# Replacements in a minibinder against a Pseudoalteromonas GAF domain

The surface this binder covers runs across the strands and adjoining loops of a GAF domain-containing protein from Pseudoalteromonas and onto a nearby helix. It mixes aromatic, aliphatic and polar side chains, and the 80-residue binder meets it mainly with helices 3 and 5.

Target sequence: MSSNEYHLSYECFLENPLYEQVSLPNRFINELNQTHKRLAILHVLTHWSPFLFNWDRASVVLAQHEGYLNLVSAFGSEAIANEIPLPIDYTLVGRVFKTKKLIICKQLSLSKEQDCRMLAQAGLGTCMDAPIIYQKQCVGTLNVARFSGEFTKQEAIKLFYIADLLGSALHLCKD

Starting binder: MKLEEIEKLSWEELKDPFLVAAAFRSLVINEGYSPDEVYEILEKLLIESYEESGSDSEEDEKIFKRNKRYLKFYLQFFSL

The two are predicted to dock like this:
């Protein structure tokens, strides 16, 4: 809605011509599909993420308690501690979770969301948060941030694609 | 939650980081305390409840240190 944000719905993601052009290493996809523990899935993502995407910080939050998202993994720049409960209110990750839309915040320093303001204090300039959706339910968000440079629409489609794969893998977990 | 209720929480309850988050938020948003006041109150409570518990487990020590770090995070989070 604001000029500082770009929004992408799940339907628009699936219908985008760039969806057909997403290319990911087969070994990454196979490793995601072969593990059934949450920590192992996050490890696969952590191991592969430098080869999948250019970021200065990346993170995953998952819905575990009403009203809160738990930051279960973070890599790169240290701005927000792992395992900390983040309120769904006052956060961009919370809006992504509720709306089920990928959101790019173009200038973190201009955001009113508290997670974005904390990222800006750590020197990050922009972020992109994708909903992790399985069977029309959002279970968390996959987030990336950079010190500088804009996220492109091609990068948005790719991140959303990875988040969609993550949703399927997390659904099969037994823990 | 009101301050009176929060001050009666036990270590077993304060181990739960979601309850700590909810308590911080409630005191700031609903009860009108400043983030600095809430940090002082909850840090004292966390320390006192942990000491009263008598726990010497390695796991509880990690949880205690973690939840203290979370109080610093929420101080910053609600101050922005």
């Amino acid at each position: 809605m604001s000029s500082n944000e770009y929004h992408l719905s799940y339907e628009c993601f699936l219908e985008n011509p760039l969806y057909e052009q997403v290319s990911l290493p087969n070994r990454f996809i196979n490793e995601l599909n072969q593990t059934h523990k949450r920590l192992a899935i996050l490890h696969v993502l952590t191991h592969w993420s430098p080869f999948l995407f250019n970021w200065d910080r990346a993170s995953v939050v998952l819905a575990q308690h009403e009203g809160y998202l738990n930051l279960v993994s973070a890599f790169g720049s240290e701005a927000i501690a792992n395992e900390i409960p983040l309120p769904i209110d006052y956060t961009l990750v919370g809006r992504v979770f509720k709306t089920k839309k990928l959101i790019i915040c173009k200038q973190l320093s201009l955001s009113k969301e508290q997670d974005c303001r904390m990222l800006a204090q750590a020197g990050l300039g922009t972020c992109m948060d994708a909903p992790i959706i399985y069977q029309k339910q959002c279970v968390g968000t996959l987030n990336v941030a950079r010190f500088s440079g804009e996220f492109t629409k091609q990068e948005a489609i790719k991140l959303f694609y990875i988040a969609d794969l993550l949703g399927s893998a997390l659904h099969l977990c037994k823990d | 939650m009101k301050l009176e209720e929060i001050e009666k929480l036990s270590w077993e309850e304060l181990k739960d980081p979601f309850l700590v988050a909810a308590a911080f938020r409630s005191l700031v948003i609903n009860e009108g305390y400043s983030p600095d006041e809430v940090y002082e109150i909850l840090e004292k409570l966390l320390i006192e409840s942990y000491e009263e518990s008598g726990s010497d487990s390695e796991e509880d020590e990690k949880i205690f240190k973690r939840n203290k770090r979370y109080l610093k995070f929420y101080l910053q989070f609600f101050s922005l």

All structures here are computed, so every effect on binding is a prediction rather than a measurement. Each design is built on and compared with the best so far, called the reference. Replacements are always in the binder.

## P17K

Binder P17, in helix 3, rests against target P85. With lysine here, the design comes out far ahead in the prediction and becomes the reference. K17 keeps that contact, hydrogen-bonds to target N70 and the E83 backbone, and forms a salt bridge with E83. The gain probably comes from reaching polar partners to which proline cannot donate a hydrogen bond.

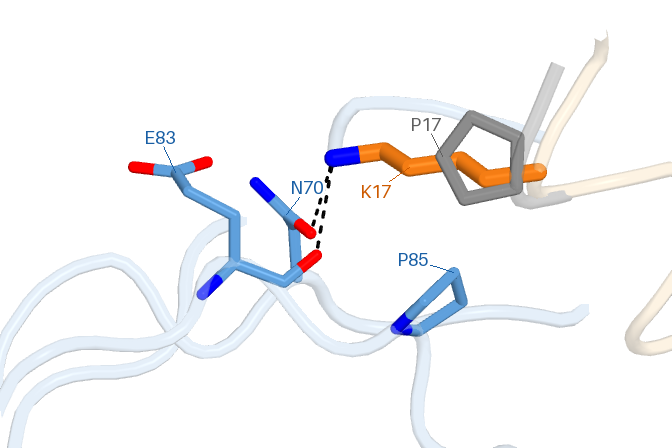
P17K beside target N70, E83 and P85, with the old side chain gray, the new one orange and target residues blue. These views use one predicted model apiece and draw its polar contacts as dashes; some don't hold up in repeat predictions, and the text doesn't count them.

## F18L/A22M

In helix 3, F18 lies against target H65, Y68 and P85, while the A22 backbone hydrogen-bonds to target Y68. The predicted effect is strongly negative, and the reference stays. The model cannot place this variant reliably, so its contacts are unknown. Losing the ring or adding bulk at position 22 could be responsible.

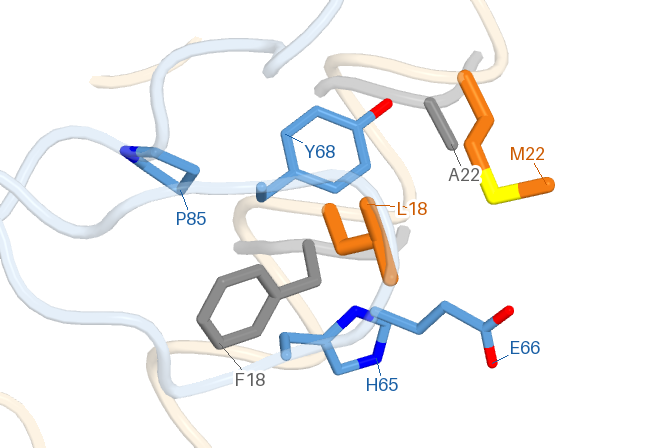
F18L/A22M laid onto the reference pose, near target H65, E66, Y68 and P85.

## F77M/L80Q

F77, in helix 5, sits among target P87, T91, Q114 and M118; the binder's terminal L80 touches target R117, M118 and Q121. By the model, this design is much less likely to bind, and it is dropped. M77 touches only target Q114, and Q80 has just a hydrogen bond to target Q121. Lost hydrophobic packing is the likely cause, though neither replacement is isolated.

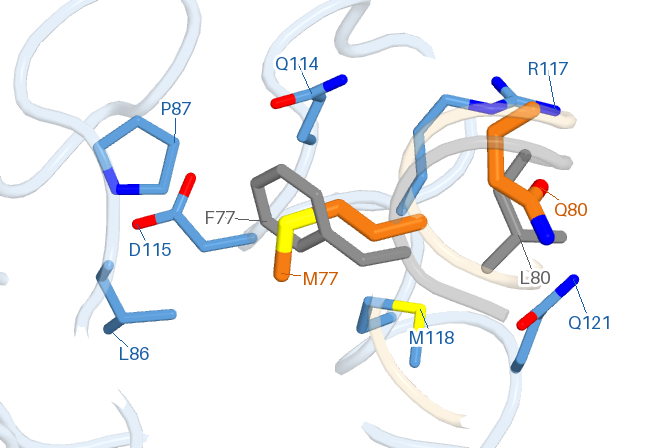
F77M/L80Q with target P87, Q114, R117, M118 and Q121.

## Y70V

Binder Y70, in helix 5, covers target I84 and P85 and hydrogen-bonds to the backbone of target N82 and E83. Valine has a large positive predicted effect and is carried forward. V70 keeps the nonpolar contacts without the hydrogen bonds, and binder R66 now meets target E83. A compact side chain may simply let the helix settle better.

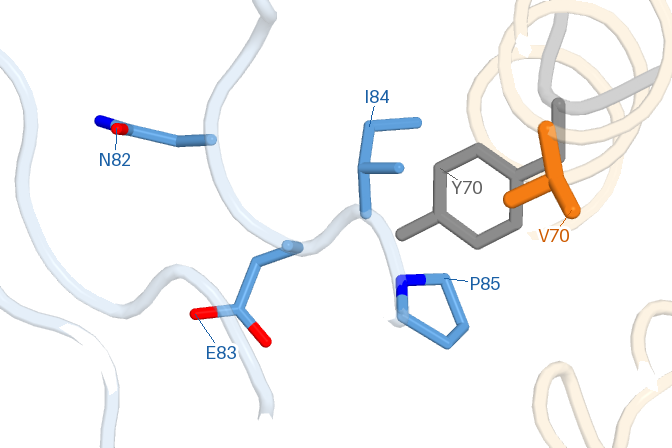
Y70V against target N82, E83, I84 and P85.

## I29M

I29, in helix 3, only grazes target Y90. The prediction is essentially unchanged, so isoleucine stays. Methionine makes equally little contact, suggesting that a more flexible chain finds nothing extra at this edge.

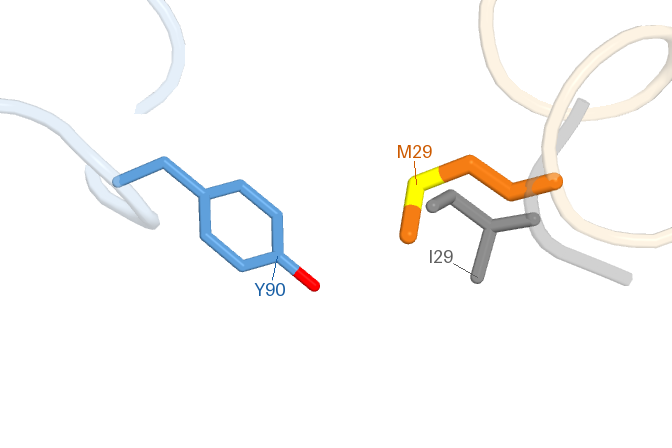
I29M near target Y90.

## K17L

Binder K17 bonds with target N70 and E83 and leans on P85. Leucine comes out behind in the prediction and is not kept. It touches target E83 and P85 but makes no polar bonds, which suggests that those bonds account for some of lysine's advantage.

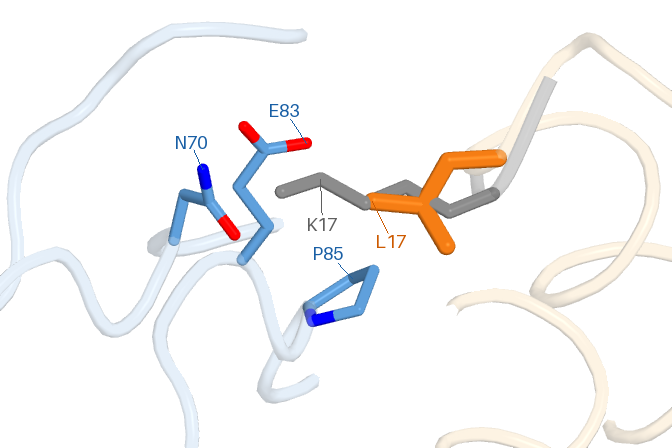
K17L with target N70, E83 and P85.

## A22H/R25F

On helix 3, A22 now only brushes target Y68, and R25 forms a salt bridge with target D89. The model rates this design more likely to bind, making it the reference. H22 lies against target Y68 and hydrogen-bonds to it, while F25 trades the salt bridge for contact with target P87 and Y90. Binder I29 also settles onto that Y90. Broader coverage of the target's rings plausibly helps, but the credit belongs to the pair.

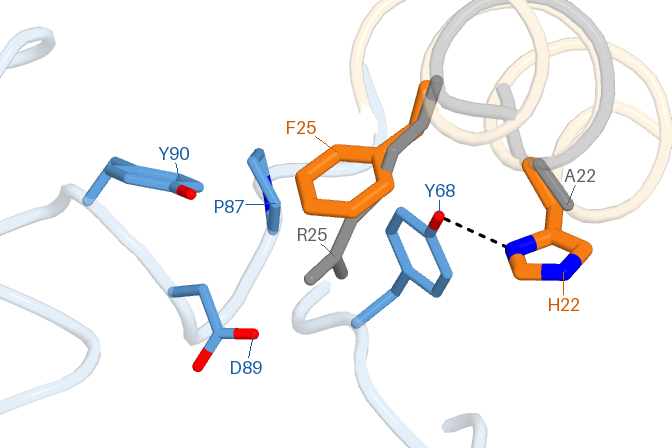
A22H/R25F with target Y68, P87, D89 and Y90.

## Q76D

Q76, in helix 5, touches target M118 and hydrogen-bonds to target Q121. The predicted effect is neutral, and glutamine remains. The shorter aspartate loses the bond and scarcely reaches M118, so these contacts appear dispensable.

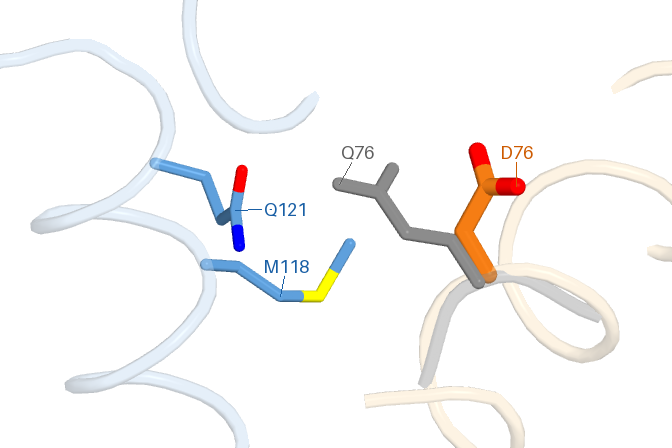
Q76D near target M118 and Q121.

## K17R

Binder K17 holds target N70 and E83 through hydrogen bonds and a salt bridge. Arginine comes out level in the prediction, leaving lysine in place. R17 preserves both hydrogen bonds, while binder R66 takes over the salt bridge to target E83. Either long, positively charged donor seems to suit the site.

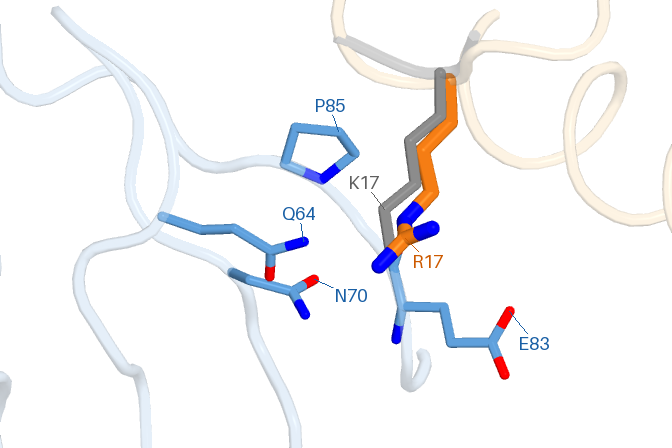
K17R with target Q64, N70, E83 and P85.

## A21E

A21, in helix 3, tucks against target Y68 and P85. Glutamate falls far behind in the prediction and is discarded. E21 gains a hydrogen bond to target H65, but binder K17 loses all its polar bonds to target N70 and E83. A larger, charged residue probably fits poorly here and disturbs its neighbor.

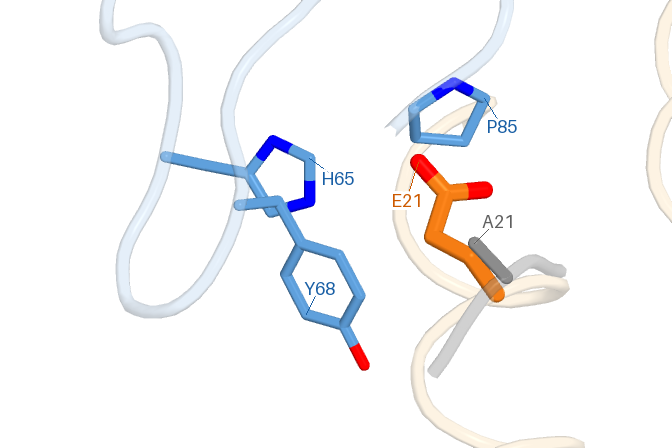
A21E among target H65, Y68 and P85.

## F73T/Q76W

In helix 5, F73 spans target I80, I84, L86 and M118, and Q76 meets target M118 and Q121. Predicted binding is about the same, so the reference holds. T73 touches only target I84, while W76 contacts M118 and hydrogen-bonds to Q121. Tryptophan might offset the lost ring, or that ring might matter little.

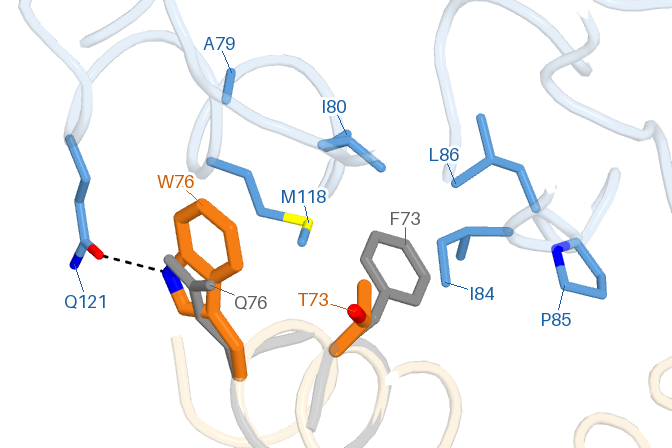
F73T/Q76W with target I80, I84, L86, M118 and Q121.

## F73M/Y74I

Binder F73 covers the hydrophobic patch around target I84; its neighbor Y74 hydrogen-bonds to the target P85 backbone and touches P87. This pair has a strongly negative predicted effect and is dropped. M73 retains only target I84, I74 has no lasting contact, and binder F25 and F77 both lose target Y90. Since threonine's similarly reduced contact was tolerated, suspicion falls on Y74I, although it is not tested alone.

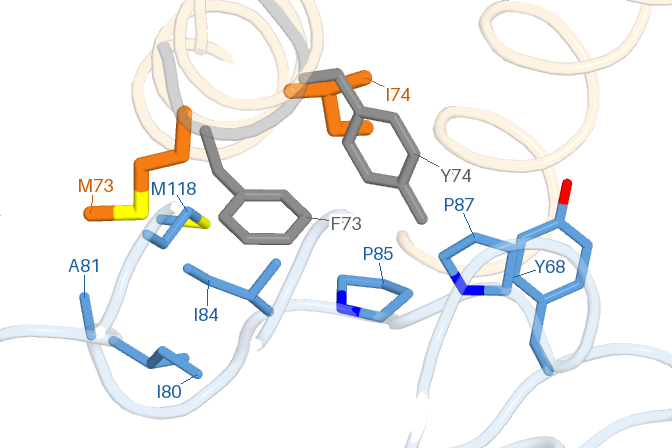
F73M/Y74I with target I80, I84, P85, P87 and M118.

## F73H

The ring of binder F73 contacts target I80, I84, L86 and M118. With histidine, the model finds binding about equally likely, and phenylalanine stays. H73 keeps all but L86, so a smaller, more polar ring seems adequate.

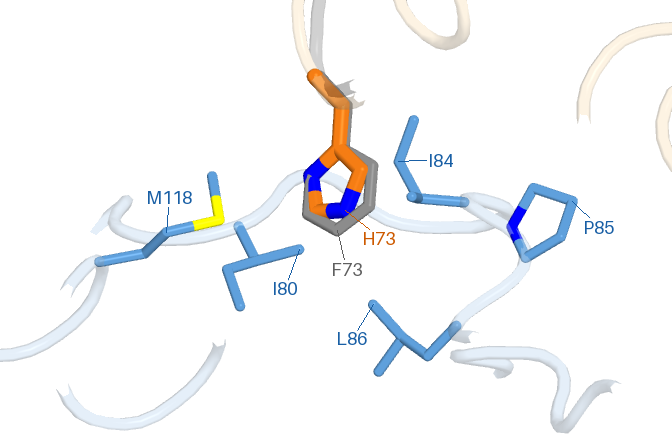
F73H beside target I80, I84, L86 and M118.

## A21L

The methyl group of binder A21 faces target Y68 and P85. Leucine makes the design far less likely to bind, by the model, so alanine is retained. L21 keeps both contacts and adds target L86, which does not itself explain the drop. Taken with A21E, the result suggests too little room for a larger side chain.

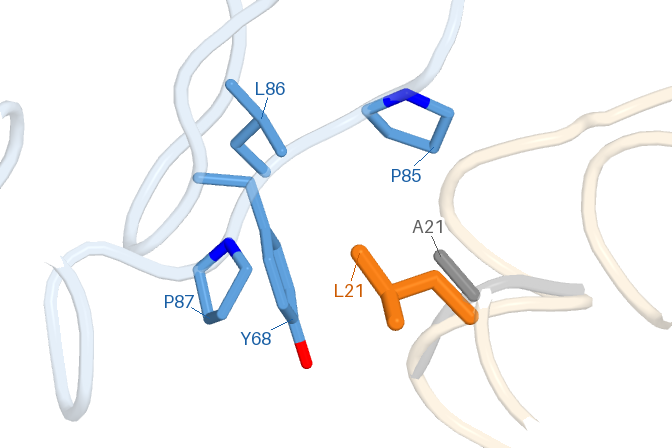
A21L with target Y68, P85, L86 and P87.

## F18D/F77L

Binder F18 contacts target H65, Y68, N70 and P85, while binder F77 nestles among target P87, Y90, T91, Q114 and M118. The prediction puts this design far behind, and it is set aside. D18 has only a hydrogen bond to target Q64, and L77 no longer reaches target Y90 or T91. Reduced packing at either site, or both, probably accounts for the loss.

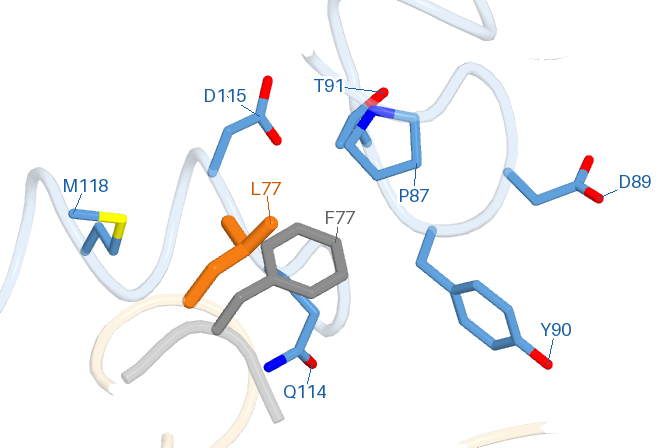
F77L with target P87, Y90, T91, Q114 and M118.

## H22F/F25R

Binder H22 touches and hydrogen-bonds to target Y68, and binder F25 covers target P87 and Y90. The predicted effect is negative; the reference stands. F22 bonds to Y68 only through its backbone, R25 regains the salt bridge to target D89, and binder I29 loses Y90. That salt bridge apparently cannot make up for the lost ring contacts.

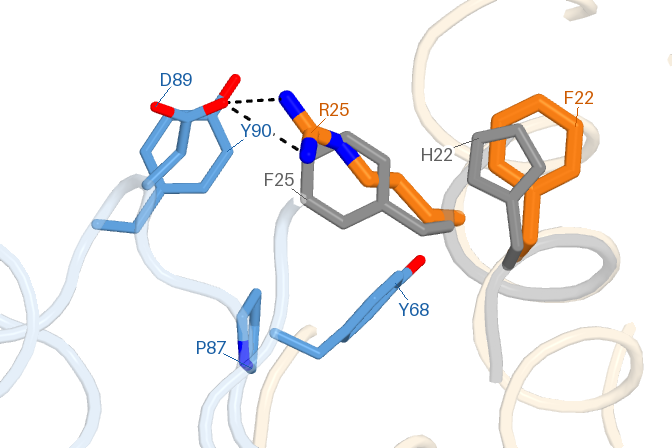
H22F/F25R with target Y68, P87, D89 and Y90.

## R69K

R69, in helix 5, skims target A81, N82 and I84. Lysine makes no clear difference to the prediction and is not adopted. K69 just brushes I84, as seems reasonable for a charge-preserving replacement at the rim.

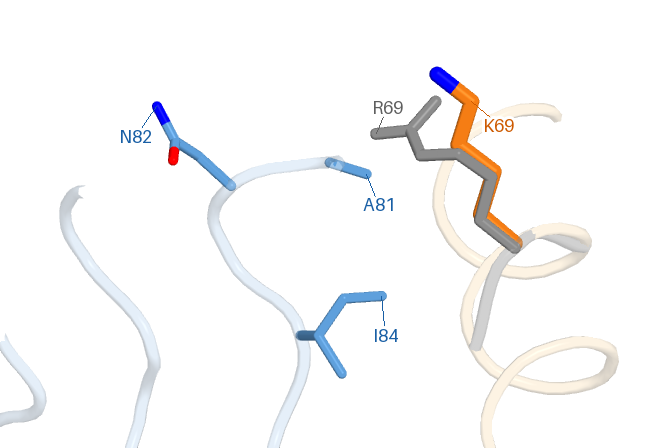
R69K near target A81, N82 and I84.

## F73L

Binder F73 lies across target I80, I84, L86 and M118. Leucine comes out behind in the prediction, so phenylalanine remains. L73 touches only target A81 and I84. Reduced coverage is at most a partial explanation, because F73T/Q76W also loses contacts here without a penalty.

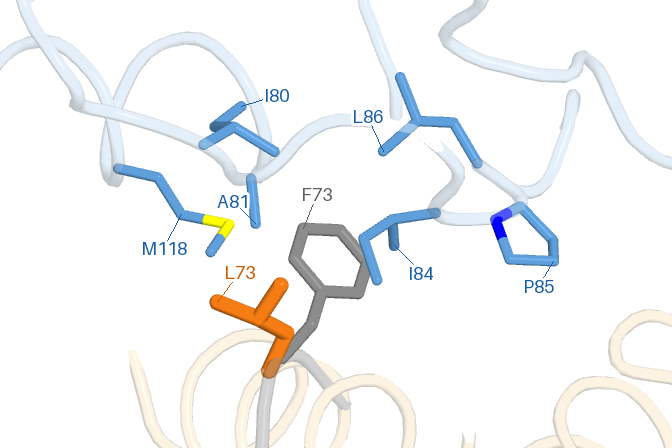
F73L with target I80, A81, I84, L86 and M118.

## P17K/A22H/R25F/Y70V

The best design overall carries these four replacements. It comes out far ahead of the start in the prediction, with a confidently modeled interface.

Final binder: MKLEEIEKLSWEELKDKFLVAHAFFSLVINEGYSPDEVYEILEKLLIESYEESGSDSEEDEKIFKRNKRVLKFYLQFFSL

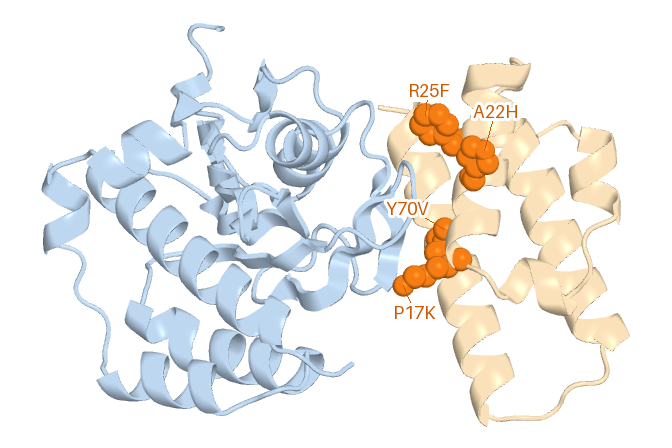
The whole complex, with the target pale blue, the binder pale orange and the P17K/A22H/R25F/Y70V side chains as orange spheres.

## What this target wants from a binder

On binder helix 3, the predictions favor lysine or arginine at 17, reaching target N70 and E83, and a small alanine at 21. They also favor rings around that alanine: F18 and the H22/F25 pair, which together cover target Y68, P85, P87 and Y90.

On helix 5 and the tail, they favor compact valine at 70, Y74 bonded to the target P85 backbone, and hydrophobic F77 and L80 against the target helix around M118. The evidence for binder F18, Y74, F77 and L80 comes only from paired replacements. Binder positions 29, 69 and 76 tolerate the changes tried, and 73 accepts histidine, or threonine alongside W76.

The predictions argue against larger residues at 21, leucine at 17 or 73, and combinations that remove the rings at 18, 74 or 77.